# A nanobody interface with a SWIB/MDM2 domain protein

The target was a SWIB/MDM2 domain-containing protein from Alphaproteobacteria. Its site combined helices bearing aromatic, aliphatic and basic side chains with a loop rich in charged residues. The binder was a 113-residue nanobody (VHH).

Target sequence: MPDKAKSKPSEGKASGEVEGTKIAKPAKGNKPNALQQPLQPSAELGAVVGEEKLARGEAVSKVWAYIKANKLQNPKDGREILADDKLRKVFGKDKVTMFEMNKHLAQHLK

Starting nanobody: DVQLVESGGGLVQPGGSLRLSCAASESSLRRDFVAWYRQGPGEQRELVAVITRKGKTDYADSVKGRFTISRDNAKNMVYLLMSNLRPEDTAVYYCNRDFETPWGQGTQVTVSS

Numbering ran sequentially along each chain, with no antibody scheme applied. All structures and binding outcomes here were computed, and none was measured. Each step was made on, and compared with, the best design so far, called the parent sequence.

## CDR3 and CDR1 at the target's Trp64 helix

Step 1. The predicted binding call for p.Glu100Gln was essentially no change. This CDR3 residue only grazed target Ser61 in either form, so its charge seemed to matter little in this pose. Binder Trp103 stopped packing against target Gly57, at no evident cost. The starting design remained the parent sequence.

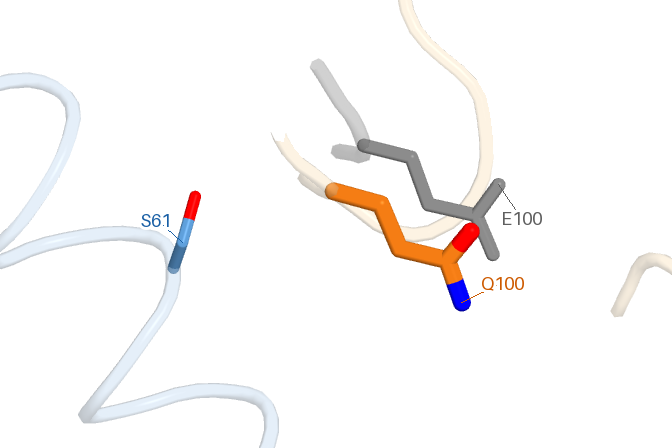
The p.Glu100Gln substitution, with the old side chain in gray, the new one in orange and target Ser61 in blue. These views use one predicted model apiece and draw its polar contacts as dashes; the text counts only contacts that most of the models share.

Step 2. The p.Phe99Arg form was predicted to perform on a par with the parent sequence. In CDR3, phenylalanine had rested against target Val60, Trp64 and Met98, with a backbone hydrogen bond to Ser61. Arginine kept only the Trp64 contact. The pose shifted, separating binder Tyr37 from target Asn102 but adding polar contacts, including a salt bridge from binder Asp61 to target Lys103. Gains and losses may have cancelled, and the substitution was not kept.

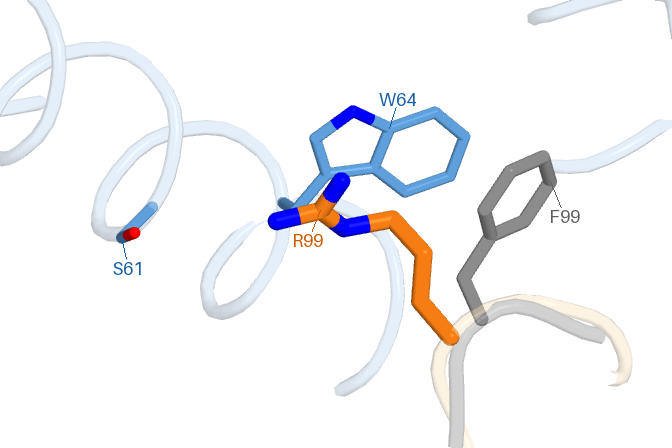
The p.Phe99Arg substitution by target Ser61 and Trp64, with the old binder overlaid on the new pose.

Step 3. Judged against the parent sequence, the p.Phe33Asp/p.Phe99Gly variant's modelled hold on the target was firmer. In CDR1, Phe33 had touched target Trp64, Gly78 and Met98, whereas aspartate hydrogen-bonded to target Gln73. Binder Gly99 gave up the ring's packing but retained the backbone bond to target Ser61. The nanobody repositioned, gaining backbone-mediated hydrogen bonds with target Arg56 and Lys76. Removing two bulky rings may have allowed a better fit, though neither substitution could be credited alone. Both were carried forward.

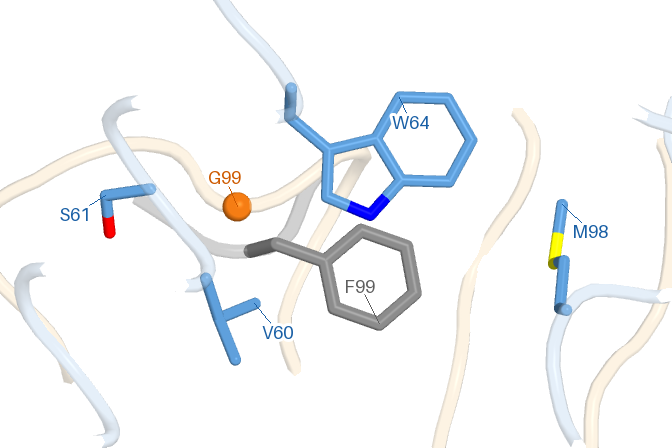
The p.Phe99Gly substitution with target Val60, Ser61, Trp64 and Met98.

## CDR2 between the target's charged loop and Phe99

Step 4. Put simply, p.Asp58Ser was expected to make the binder stick less tightly. The CDR2 aspartate had lain against target Phe99, and the serine variant could not be placed reliably. Serine is shorter and uncharged, so either reach or charge might have been missed. Asp58 stayed.

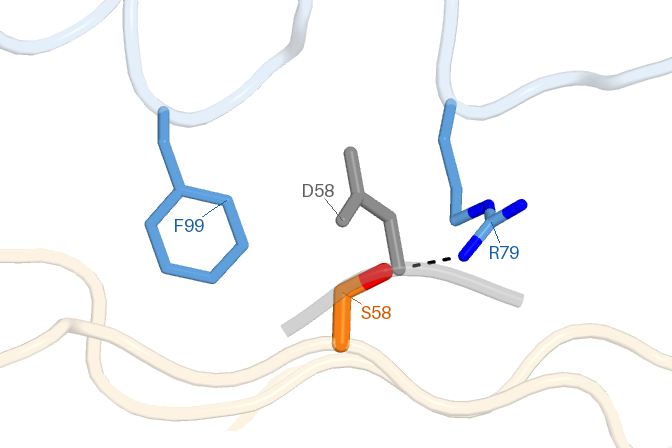
The p.Asp58Ser substitution with target Arg79 and Phe99.

Step 5. Variant p.Thr52Tyr/p.Gly99Thr was annotated as strongly affinity-lowering in the prediction. Binder Thr52 had sat against target Gly78 and Arg79, while binder Gly99 made its backbone bond to target Ser61. Both replacements added bulk, which suggested crowding, but there was no trustworthy pose and the two effects could not be separated. Neither was kept.

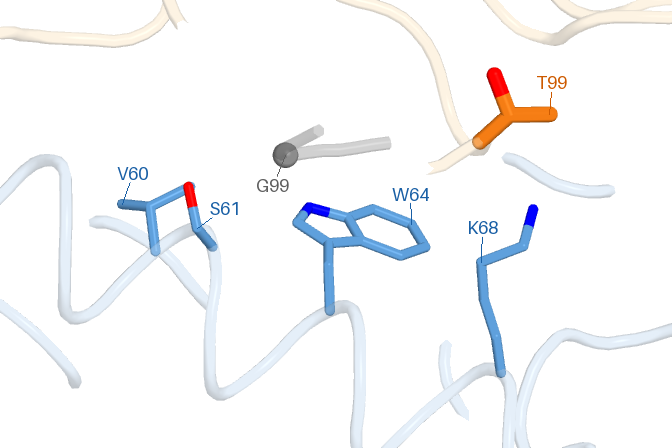
The p.Gly99Thr substitution near target Val60, Ser61, Trp64 and Lys68, with the variant overlaid on the earlier pose.

Step 6. The computed outcome of p.Tyr59Pro was a greatly destabilized complex. This CDR2 tyrosine had only brushed target Phe99, so lost contact hardly explained the result. Proline restricts the backbone and lacks an amide hydrogen, and it may have distorted the strand carrying neighbouring interface residues. The variant gave no dependable pose and was dropped.

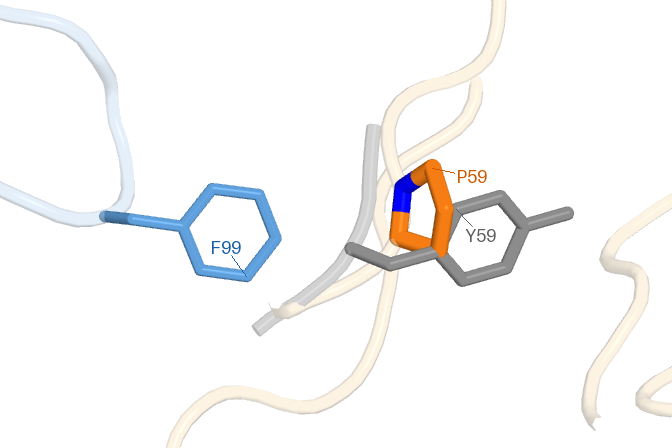
The p.Tyr59Pro substitution beside target Phe99.

Step 7. For p.Lys56Leu, the predicted binding call was a gain. The CDR2 lysine had hydrogen-bonded to the backbone of target Lys76, but it also held a positive charge close to target Arg79. Leucine gave up that bond and packed against target Asp77 and Arg79, probably relieving repulsion while preserving nonpolar contact. Framework Gln44 also gained hydrogen bonds to the backbone of target Gln37 and Arg56. Leu56 entered the parent sequence.

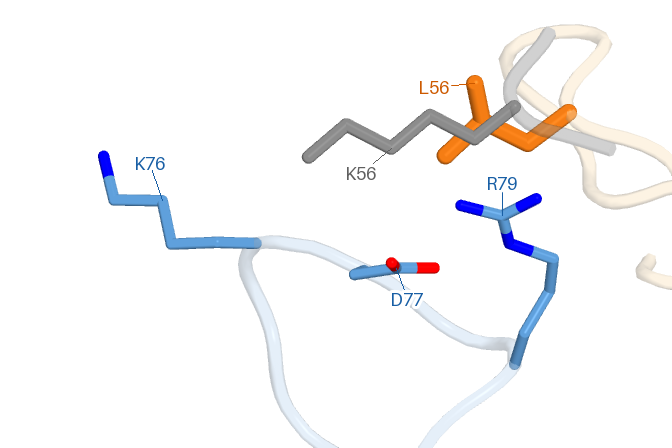
The p.Lys56Leu substitution with target Lys76, Asp77 and Arg79.

Step 8. Against the target, the p.Leu56Thr form was predicted to perform far worse than the parent sequence. Where leucine had contacted target Asp77 and Arg79, threonine left the binder's placement uncertain. A short, polar side chain that branches at the beta carbon may have been unable to cover the same stretch of loop. Leu56 was retained.

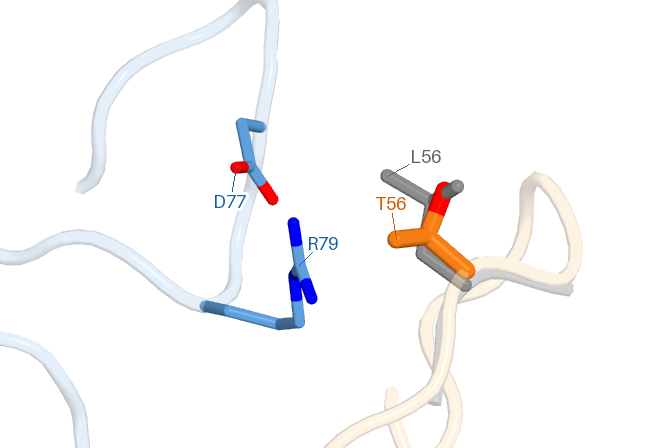
The p.Leu56Thr substitution with target Asp77 and Arg79.

## CDR3 and CDR2 across the helices and loop

Step 9. Compared with the parent sequence, the p.Asp98Val variant's predicted hold was much firmer. The CDR3 aspartate had contacted target Trp64 and formed a salt bridge with target Lys68. Valine, in a shifted pose, nestled against target Trp64 and Met98 and made a backbone hydrogen bond to Lys68. Binder Glu100 took over the salt bridge. The gain plausibly came from giving a hydrophobic patch a nonpolar partner while the lysine stayed paired. Val98 was carried forward.

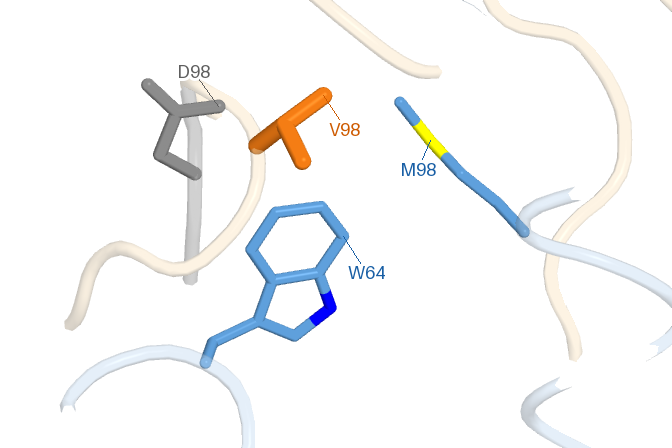
The p.Asp98Val substitution by target Trp64 and Met98, with the old binder overlaid on the new pose.

Step 10. In short, p.Asp58Ile made the modelled binder stick far less tightly. Aspartate had contacted target Phe99, and isoleucine added target Arg79 and Thr97 as the pose moved. The wider contact did not explain the loss. As with serine, the negative charge was gone, and it may have been useful near target Arg79, although no salt bridge had been seen. Asp58 stayed.

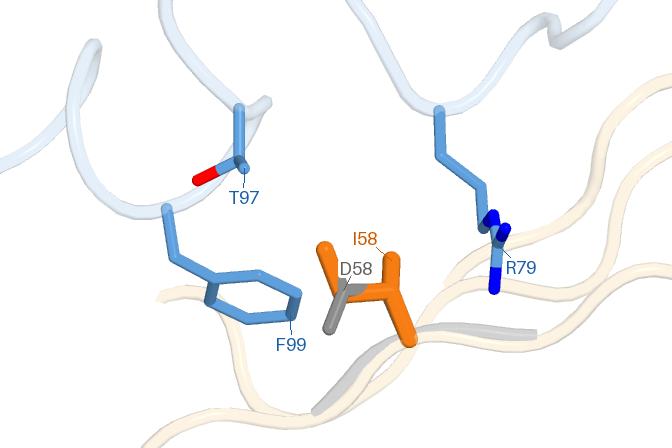
The p.Asp58Ile substitution by target Arg79, Thr97 and Phe99, with the old binder overlaid on the new pose.

Step 11. Variant p.Arg53Ser/p.Val98Gly was annotated as sharply lowering predicted affinity. CDR2 position 53 had no consistent target contact before or after. Glycine at binder position 98 lost valine's packing and merely skimmed target Trp64 and Lys68. The pose changed, and binder Glu100 lost its salt bridge. Removal of valine was the likelier cause, but the pair did not isolate it. Both substitutions were discarded.

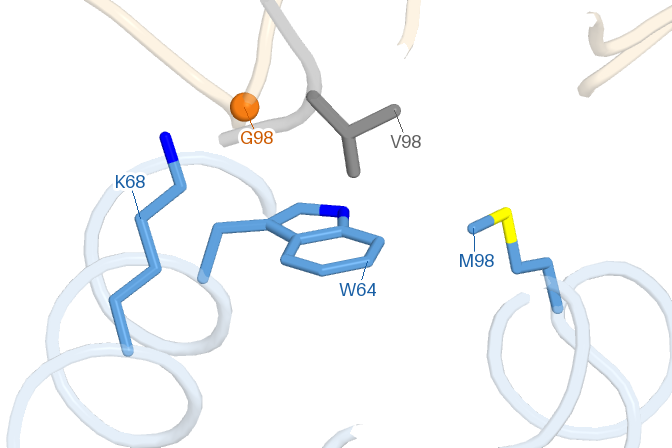
The p.Val98Gly substitution with target Trp64, Lys68 and Met98.

Step 12. The modelled outcome of p.Leu56Val was a much less stable complex. Valine still touched target Arg79 but lost leucine's contact with Asp77, and the pose shifted. Valine resembles threonine in shape but is nonpolar, so the two results pointed to short reach or beta-branching more than to polarity. The parent sequence was unchanged.

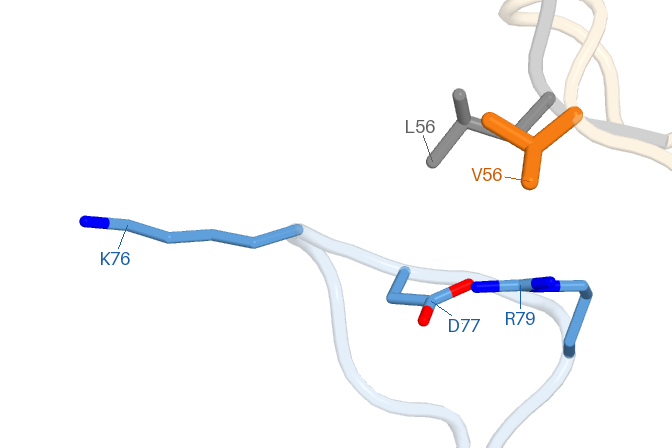
The p.Leu56Val substitution with target Lys76, Asp77 and Arg79.

Step 13. The computed binding call for p.Asp58Trp/p.Thr101Leu was a large loss. Binder Asp58 had met target Phe99, while CDR3 Thr101 had scarcely reached target Ser61. No reliable arrangement emerged for the variant. The result agreed with a preference for aspartate at binder position 58, though Leu101 could have contributed. Neither substitution was adopted.

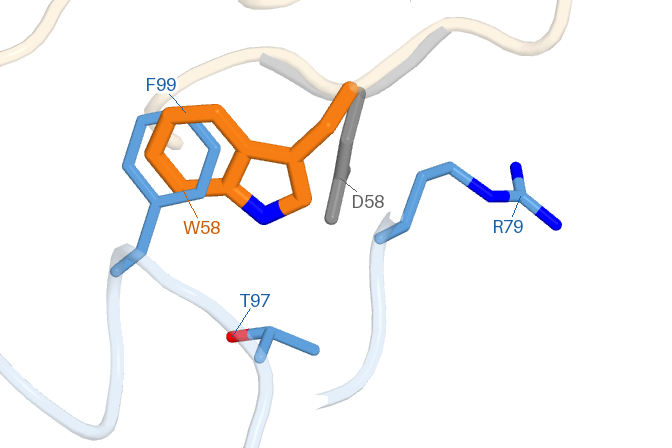
The p.Asp58Trp substitution near target Arg79, Thr97 and Phe99, with the variant overlaid on the earlier pose.

Step 14. The p.Thr52Arg form performed far worse than the parent sequence in the prediction. Threonine had fitted against target Gly78 and Arg79, and the arginine variant could not be positioned with confidence. Excess bulk would account for both this result and the earlier tyrosine-containing pair, and repulsion from target Arg79 may have added to it here. Thr52 was kept.

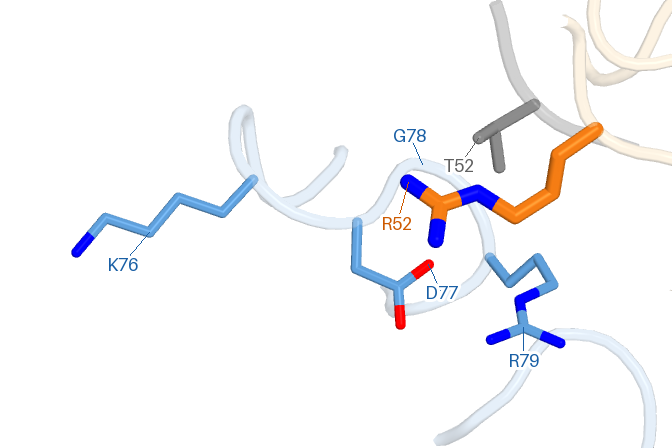
The p.Thr52Arg substitution with target Lys76, Asp77, Gly78 and Arg79.

## CDR3 beside target Trp64 and Lys68

Step 15. Judged against the parent sequence, the p.Val98Leu variant's expected hold was looser. Leucine retained the packing against target Trp64 and Met98 and the backbone bond to Lys68, so the contacts offered no explanation. The more compact valine may simply have fitted better, and it stayed.

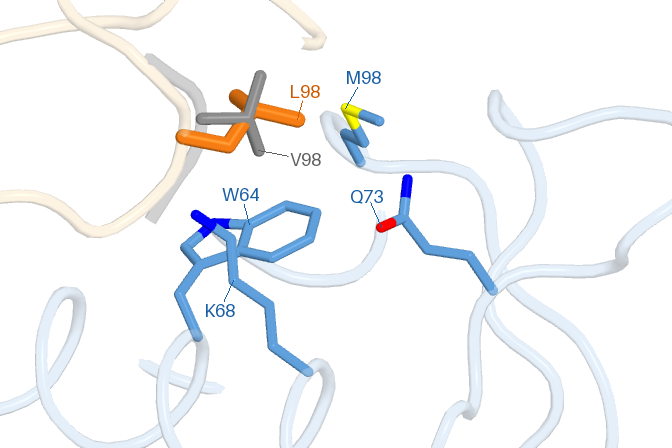
The p.Val98Leu substitution by target Trp64, Lys68, Gln73 and Met98, with the old binder overlaid on the new pose.

Step 16. Put simply, p.Gly99Trp was predicted to make the binder stick much less tightly. Glycine had made only glancing contact with target Trp64 and Lys68. Tryptophan leaned on that lysine, and binder Gln44 gained a hydrogen bond to target Arg56. These additions left the loss unexplained, though the loop may have depended on glycine's small size or flexibility in this pose. Gly99 was retained.

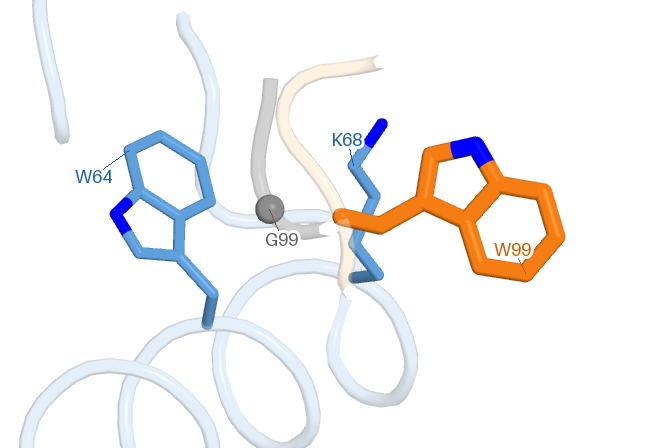
The p.Gly99Trp substitution with target Trp64 and Lys68.

## The whole interface

The best design was the parent sequence established in step 9, p.Phe33Asp/p.Lys56Leu/p.Asp98Val/p.Phe99Gly. It was predicted to bind far better than the starting nanobody, and its interface was modelled with confidence.

Final nanobody: DVQLVESGGGLVQPGGSLRLSCAASESSLRRDDVAWYRQGPGEQRELVAVITRKGLTDYADSVKGRFTISRDNAKNMVYLLMSNLRPEDTAVYYCNRVGETPWGQGTQVTVSS

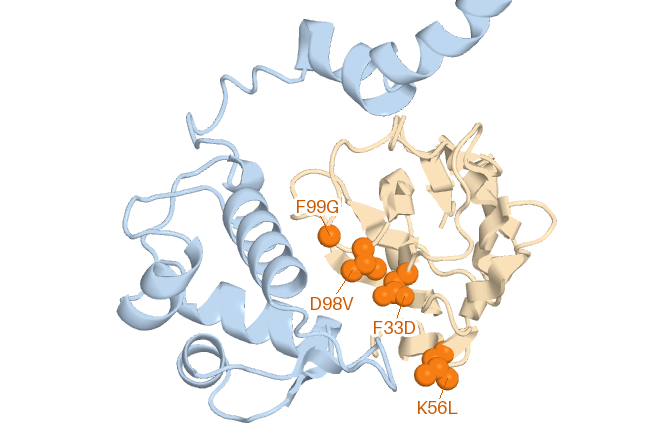
The final complex, with the target in pale blue, the binder in pale orange and side chains that differ from the start as orange spheres.

At the target's Trp64 and Met98, the predictions favored a compact hydrophobic side chain at binder position 98, with valine ahead of aspartate and leucine. Binder Glu100 supplied the acidic partner for target Lys68. Binder Asp33, bonded to target Gln73, and Gly99 were favored as a pair over the original phenylalanines.

In CDR2, they favored a small Thr52 and an uncharged Leu56 long enough to touch both target Asp77 and Arg79, with Asp58 beside target Phe99. Binder Leu47, Val50 and Ala60 covered the target's Met98 and Phe99 patch, binder Lys54 and Thr57 hydrogen-bonded to the charged loop, and framework Gln44 met target Ala34, Leu35 and Arg56. These supporting positions were never varied.

The predictions disfavored positive charge next to target Arg79, short beta-branched residues at binder position 56, replacement of Asp58, proline at 59 and tryptophan at 99. Added contacts alone were a poor guide, since both Ile58 and Trp99 made new ones while predicted binding fell sharply.